User: A phenylalanine sits in a loop between an aspartate and a proline on my target, an AlpA family phage regulatory protein from Lactiplantibacillus. How does my nanobody meet that site?

Target: MQVVSIKKNPKYQAGGQPKKWLKGVELAAEWNVSPSTISNLARREDFPLPSDVALGARQYNWAEVSRWRAEENKRKQDRRK

Starting nanobody: QWQLVESGGGLVQAGGSLRLSCTASGFTGRIISMGWYRQTAGNEREWVAFIYDGGETVYADSVKGRFTISRDNAKNTVYLQMNSLKPEDTAVYYCATRARSPYGSYRYWGQGTPVTVSS

Co-folded model of the target and the binder:
Amino acid sequence: MQVVSIKKNPKYQAGGQPKKWLKGVELAAEWNVSPSTISNLARREDFPLPSDVALGARQYNWAEVSRWRAEENKRKQDRRK
Amino acid sequence: QWQLVESGGGLVQAGGSLRLSCTASGFTGRIISMGWYRQTAGNEREWVAFIYDGGETVYADSVKGRFTISRDNAKNTVYLQMNSLKPEDTAVYYCATRARSPYGSYRYWGQGTPVTVSS
Repeated sequence: MQVVSIKKNPKYQAGGQPKKWLKGVELAAEWNVSPSTISNLARREDFPLPSDVALGARQYNWAEVSRWRAEENKRKQDRRK
Repeated sequence: QWQLVESGGGLVQAGGSLRLSCTASGFTGRIISMGWYRQTAGNEREWVAFIYDGGETVYADSVKGRFTISRDNAKNTVYLQMNSLKPEDTAVYYCATRARSPYGSYRYWGQGTPVTVSS
């Protein structure tokens, strides 16, 4: 019965801005999706969610992924025809 | 084994234009995306724009509508057309790429090309 450690989103605590670099679980919390959704987006072949790996840790630049998400939404709408 | 060669920087008056280019060579894996960051003295590098191997582009809000990123697929070369330049665009511009490897996606950096926009 363990919910949620998913806890409070720090961006609402720290003046409304998330950290510049996020771990996958932190990004998942920001977007209200599962961590596996973030992982799958980062590994997909087509237009992957931008990430960087250093020493085995995958990290996400908040500004970059935010603009990626906007472009992904636009891209999905453009491909509806 | 990677080489990122940047060019096109310089001095320009406000309202003017510059075109940066960056060529990646020596790579034997797959390039996922190429683009630019920029940095002013005393500050962290700021993301500017990237283009992906499928043609998708993403821009920082501060440059959207003024900068255009494009790619020459035959040469692994990316271009940043910078129009309506402002003094606030003054920075060292760093080409960056992301490449796929068995261990993840790794980012590589160029040496930087300075851009100065004078009033």

Advisor: All structures and outcomes here are computed predictions, not measurements. Numbering runs sequentially along each chain, without an antibody scheme.

That phenylalanine is target F47. Binder Y52 in CDR2 lies against it and its neighbour P48, while binder R30 in CDR1 pairs with target E45. Binder W47 and V58 rest on a target helix carrying E64, R67 and E71. In CDR3, binder R98 and R107 both form salt bridges with target D52. This design is our first baseline.

User: What does Y106D+R107Q do in CDR3?

Advisor: The pair is predicted to be deleterious. In the baseline, binder Y106 grazes target V53 and R107 pairs with target D52. The variant has no reliable pose. Removing a positive charge and adding a negative one near an aspartate may be unfavorable, but neither swap is isolated. The baseline stays.

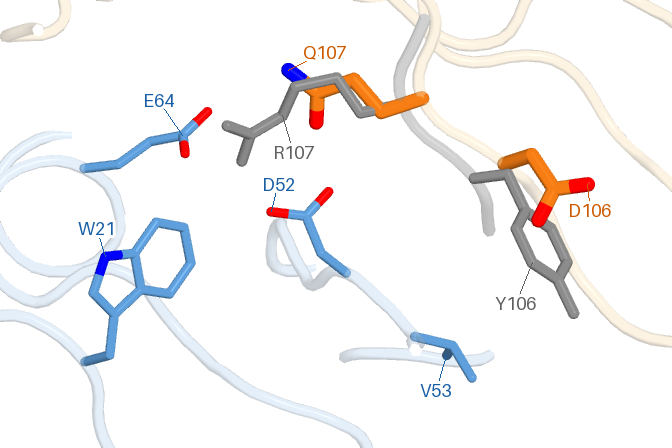
Y106D+R107Q laid onto the earlier pose, with old side chains gray, new ones orange, and target W21, D52, V53 and E64 blue. The close-ups each come from a single predicted structure, whose polar contacts are dashed; only those that persist from model to model count as bonds in the text.

User: And Y52I+Y103V, in CDR2 and CDR3?

Advisor: Predicted affinity is lower, so both are dropped. Binder Y52 covers target F47 and P48, whereas Y103 only brushes target V53. The variant cannot be placed with confidence. Aromatic rings stack well against phenylalanine and proline, so losing Y52 is a plausible cause, though the other swap may contribute.

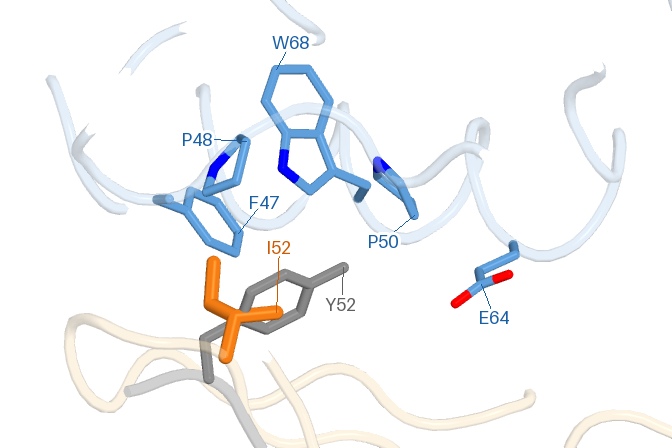
Y52I laid onto the earlier pose, beside target F47, P48, P50, E64 and W68.

User: What about E56M alone, in CDR2?

Advisor: It gives a poorer predicted binder and is set aside. Binder E56 leans on target F47 and forms a salt bridge with R75, but also sits near the like charge of target D46. Methionine removes both attraction and repulsion. With no dependable pose for the variant, the contacts do not explain the loss.

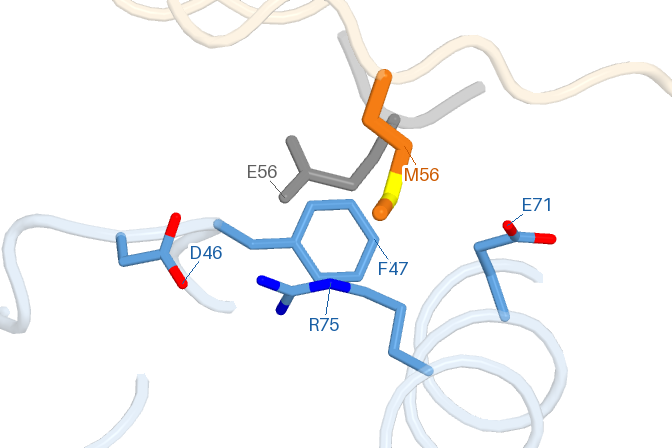
E56M with target D46, F47, E71 and R75.

User: Suppose the round is E56S+S105N.

Advisor: That is predicted to be neutral, and the baseline stands. Binder S56 still meets target F47 and replaces the salt bridge to R75 with a hydrogen bond. In CDR3, S105 has a backbone hydrogen bond with target V53, while N105 only skims target A42, V53 and R58. A charge at binder position 56 seems dispensable, unless the swaps offset each other.

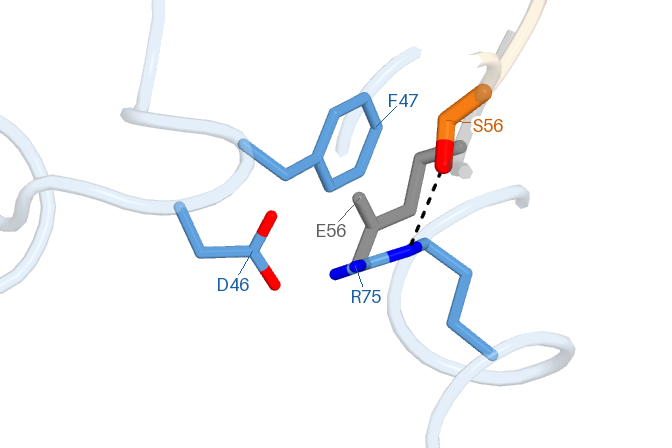
E56S with target D46, F47 and R75.

User: How does R98E+R107L fare?

Advisor: It is inferior by the score and is not kept. Binder R98 forms salt bridges with target D52 and E64 and a hydrogen bond to the S51 backbone, while R107 also pairs with target D52. No trustworthy pose emerges for the variant. Facing this acidic patch with a glutamate and neither arginine probably causes repulsion.

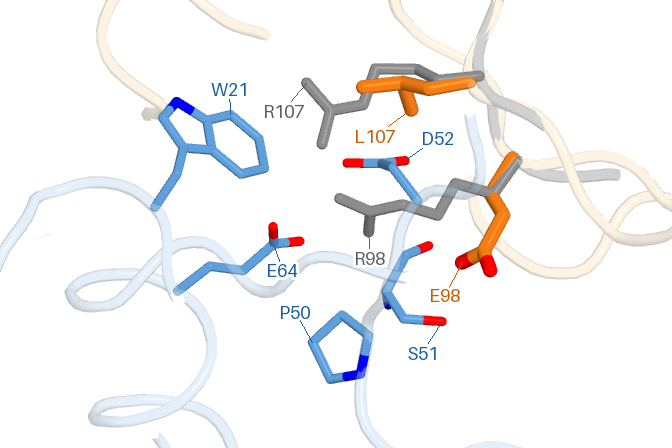
R98E+R107L laid onto the earlier pose, near target W21, P50, S51, D52 and E64.

User: And R98N+R107H at the same positions?

Advisor: Predicted affinity is again lower, leaving the baseline unchanged. Asparagine and histidine can form hydrogen bonds, but they are shorter than arginine and largely uncharged. They may fail to replace the salt bridges to target D52 and E64, although the new pose is too uncertain to tell.

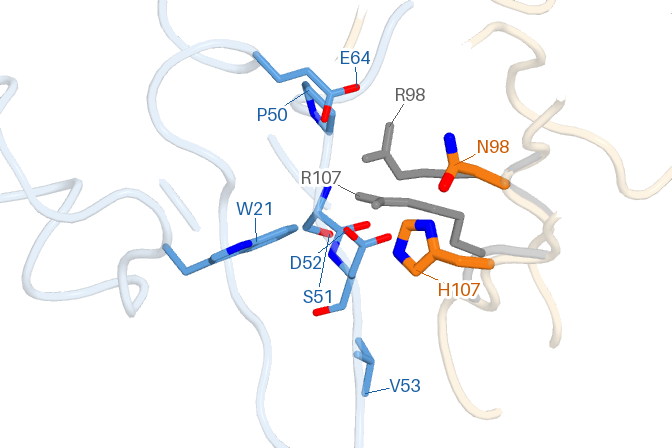
R98N+R107H laid onto the earlier pose, near target S51, D52, V53 and E64.

User: What happens with R98W+R100Y, also in CDR3?

Advisor: This pair is predicted to be beneficial and becomes the baseline. Binder W98 trades the arginine's polar contacts for packing against target P48, L49 and P50. Y100, like the arginine before it, only grazes the target around R43 and R44. Binder R107 exchanges its salt bridge with target D52 for a backbone hydrogen bond, and S105 loses its bond to target V53. A broad ring on the proline-rich loop may outweigh those losses, but the credit belongs to the pair.

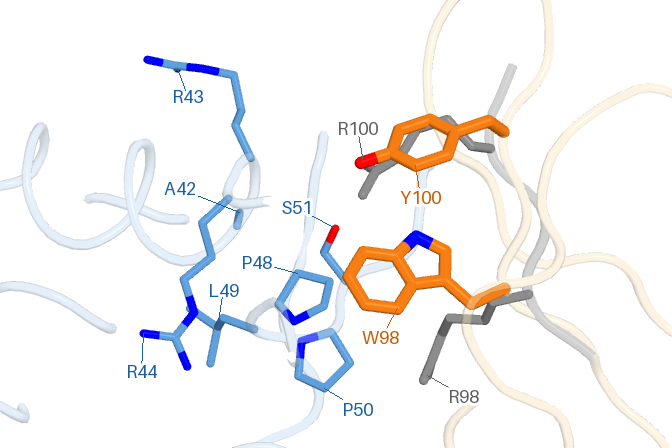
R98W+R100Y with target R43, R44, P48, L49 and P50.

User: What does V58L do in CDR2?

Advisor: It makes a far better predicted binder and is carried forward. Binder V58 touches R67 and E71 on the target helix, and leucine keeps both while reaching target W68. Binder Y52 also gains a hydrogen bond to the backbone of target P48. The extra carbon likely fills a nonpolar space that valine leaves open.

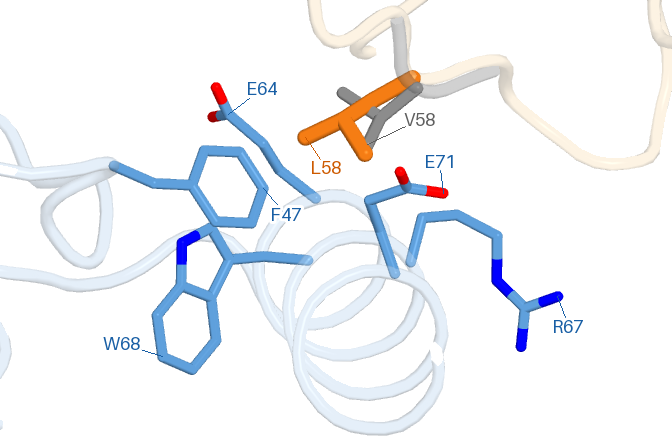
V58L with target F47, E64, R67, W68 and E71.

User: How about E56I+Y103G on that baseline?

Advisor: The score is about level, so neither is adopted. Binder I56 loses the salt bridge to target R75 and the repulsion from D46, and lies against target F47, E71 and R75. Binder L58 now reaches target F47 too. These changes may balance. Neither tyrosine nor glycine at binder position 103 makes a lasting contact.

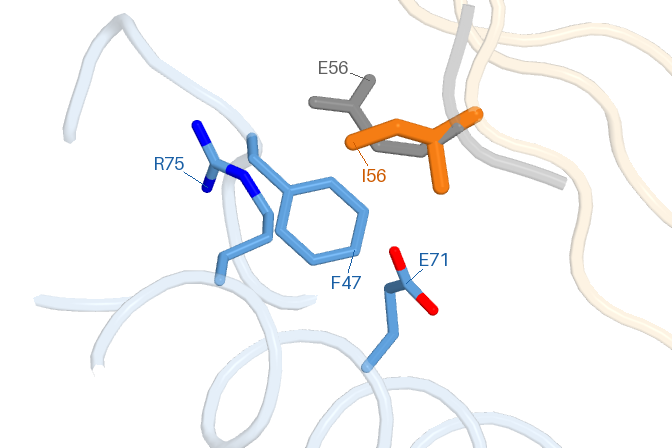
E56I with target F47, E71 and R75.

User: And S105N+Y106N in CDR3?

Advisor: The combination is predicted to be deleterious and is discarded. Binder S105 has a backbone hydrogen bond to target R58, whereas N105 merely brushes target V53. Y106 rests on that valine, while N106 bonds to its backbone instead. The new bond apparently does not repay what is lost.

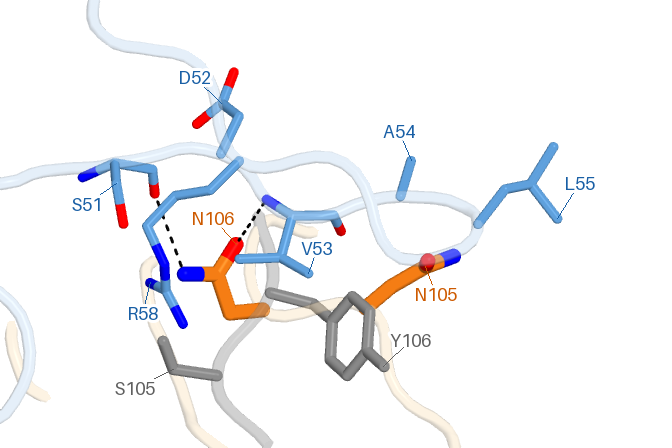
S105N+Y106N with the old binder laid onto the new pose, near target D52, V53 and R58.

User: What comes of L58Y+W98I?

Advisor: Predicted affinity is far lower, so the baseline holds. Binder L58 fits against target R67, W68 and E71, and W98 covers target P48 to P50. The variant finds no convincing pose. Tyrosine may be too bulky at the helix and isoleucine too small for the loop, but this round cannot separate them.

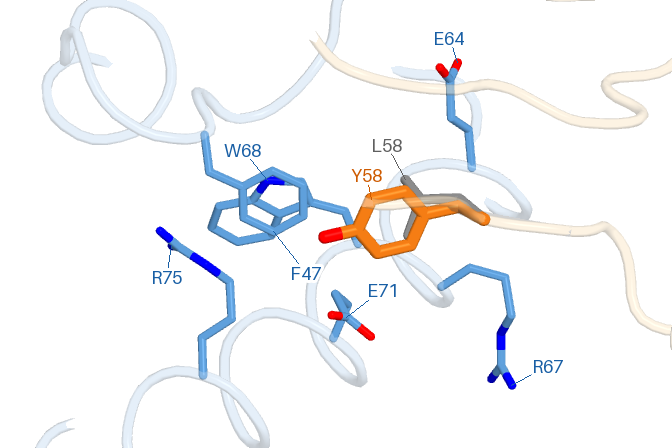
L58Y laid onto the earlier pose, beside target F47, R67, W68 and E71.

User: What does Y106N do by itself?

Advisor: It is inferior by the score, and tyrosine stays. Binder Y106 sits against target V53, while asparagine makes only glancing contact with target D52 and V53. A small polar side chain probably covers the valine less well in this pose.

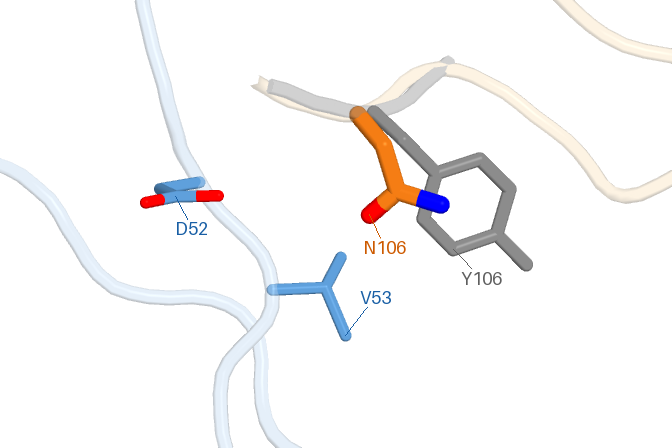
Y106N with target D52 and V53.

User: And S105N by itself?

Advisor: That is a far poorer predicted binder, so serine stays. Binder S105 bonds to target R58 through a backbone atom, and N105 still has a hydrogen bond to the same arginine. So small a change in contacts does not explain so large a drop.

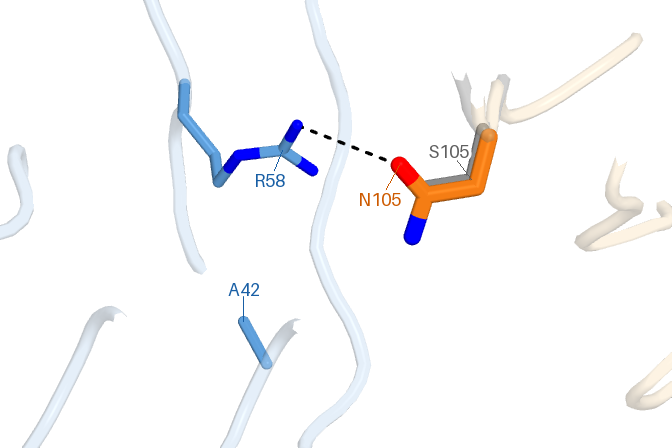
S105N with target A42 and R58.

User: What about R30K in CDR1?

Advisor: It is predicted to be strongly deleterious and is rejected. In this baseline, binder R30 donates a hydrogen bond to the backbone of target E45, a residue that lysine hardly reaches. Since the charge is unchanged, arginine's longer reach and forked hydrogen-bonding tip seem to be what matters.

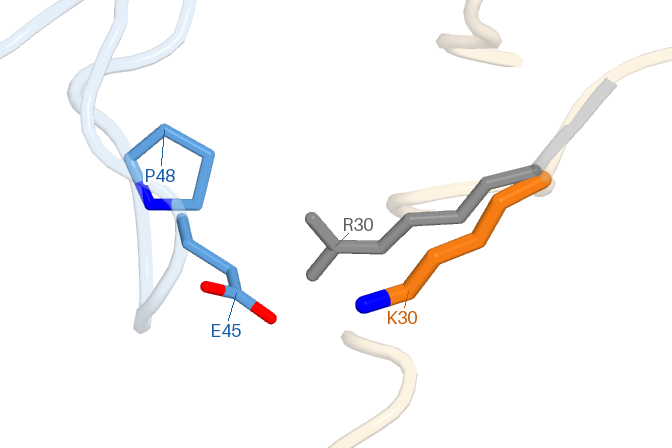
R30K with target E45 and P48.

User: How does Y52L+R107H turn out?

Advisor: It is far inferior by the score, and neither swap is kept. Binder Y52 lies on target F47 and P48 and bonds to the P48 backbone. R107 rests on target D52 and here pairs with E64. The variant's pose is unresolved. Leucine lacks the ring and hydroxyl, and histidine the reach and steady charge, so either could be responsible.

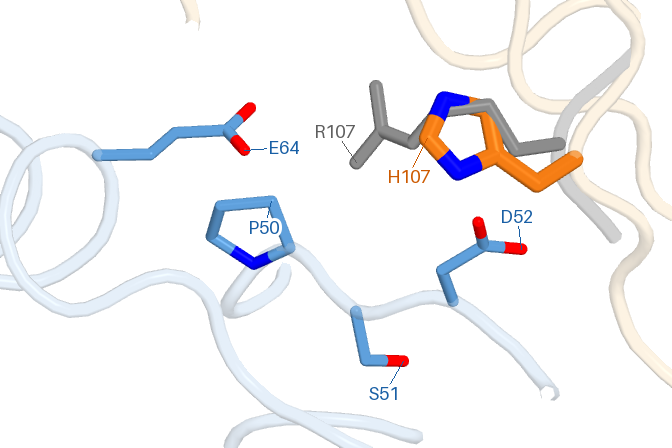
R107H laid onto the earlier pose, near target P50, S51, D52 and E64.

User: And G29R+S33I in CDR1?

Advisor: Predicted affinity is higher, and this becomes the baseline. Neither original residue has a persistent target contact. R29 has none either, and I33 just grazes target P50. The pose shifts, however. Binder F50 gains packing against target P50 and E64, binder Y37 moves from target W21 to E64, and W98 leaves target P48 and L49. The pair may act indirectly, by reseating the nanobody.

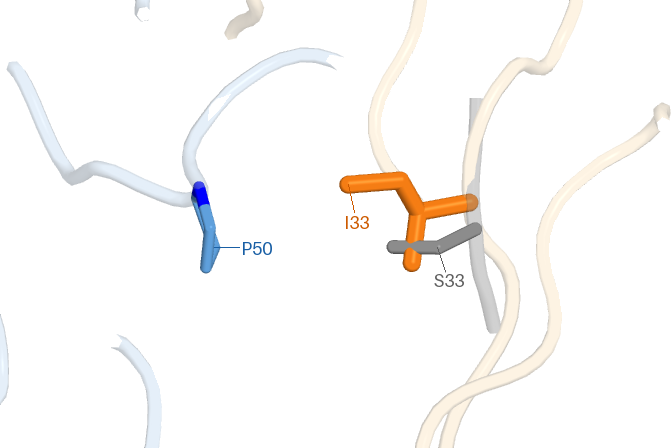
S33I with target P50.

User: What does E56I+Y106N do from there?

Advisor: It is predicted to be neutral, so the baseline remains. Binder I56 again gives up the salt bridge and the nearby repulsion, and rests on target F47, E71 and R75. N106 loses tyrosine's packing on target V53, only skimming it and R58. Either I56 compensates, or the shifted pose depends less on Y106.

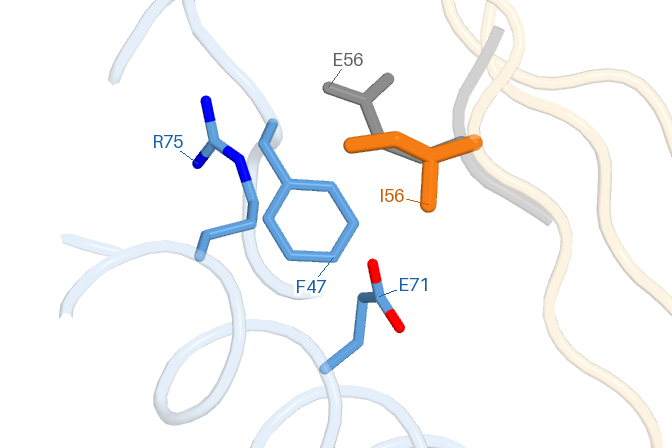
E56I with target F47, E71 and R75.

User: And S105N on this baseline?

Advisor: Predicted affinity is about the same, and the swap is not adopted. Binder S105 now only brushes target S51 and R58, and N105 lightly meets target A42, P48, V53 and R58. Binder Y37 loses its packing against target E64. The same swap is very costly on the previous baseline, which suggests that its effect depends on the pose.

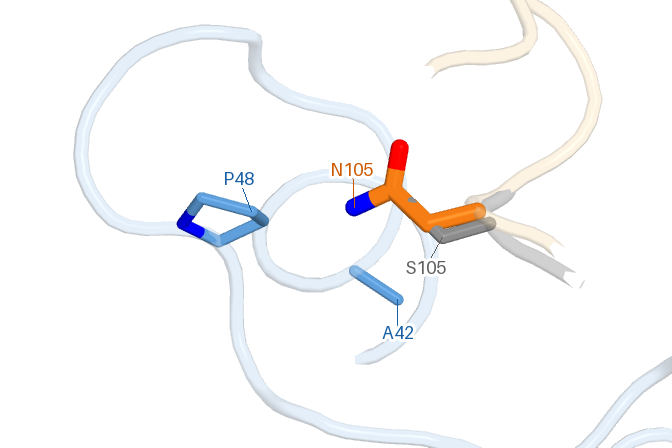
S105N with target A42 and P48.

User: Which design is best overall?

Advisor: The one carrying G29R+S33I+V58L+R98W+R100Y. It is a far better predicted binder than the start, with moderate confidence in its modelled interface.

Final nanobody: QWQLVESGGGLVQAGGSLRLSCTASGFTRRIIIMGWYRQTAGNEREWVAFIYDGGETLYADSVKGRFTISRDNAKNTVYLQMNSLKPEDTAVYYCATWAYSPYGSYRYWGQGTPVTVSS

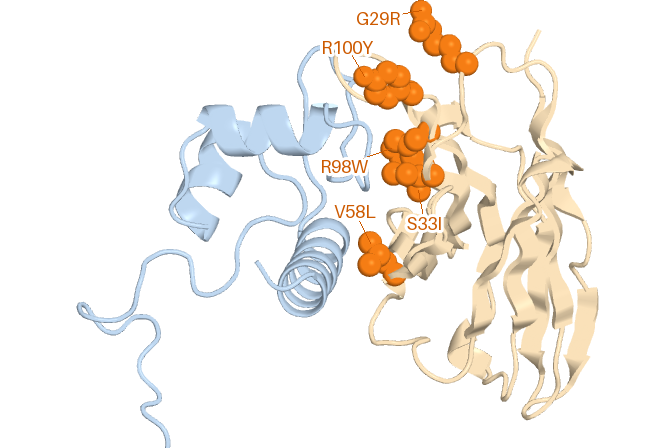
The whole final complex, with the target pale blue, the binder pale orange and side chains that differ from the start as orange spheres.

User: What does this target want from a binder?

Advisor: The predictions favor close nonpolar packing bordered by well-placed arginines. The clearest single swaps support leucine at binder position 58, against target R67, W68 and E71, and arginine at 30, reaching the backbone of target E45. Paired swaps suggest keeping tyrosine at 52 on target F47 and P48, and arginine at 107 by target D52 and E64. Binder W98 with Y100, and R29 with I33, are supported only as pairs. In the final pose, W98 bonds to the backbone of target S51 and Y100 lies on target E45.

Binder Y37, W47, F50 and D61 also engage the target helix, though no swap tests them. Binder position 56 tolerates serine or isoleucine in combinations, but not methionine alone. Serine at 105 and tyrosine at 106 are the safer choices, since asparagine at either is neutral at best.

The predictions disfavor replacing CDR3 arginines while adding acidic residues near target D52 and E64, trading the rings at binder positions 52 and 98 for aliphatic side chains, and assuming that lysine can stand in for binder R30.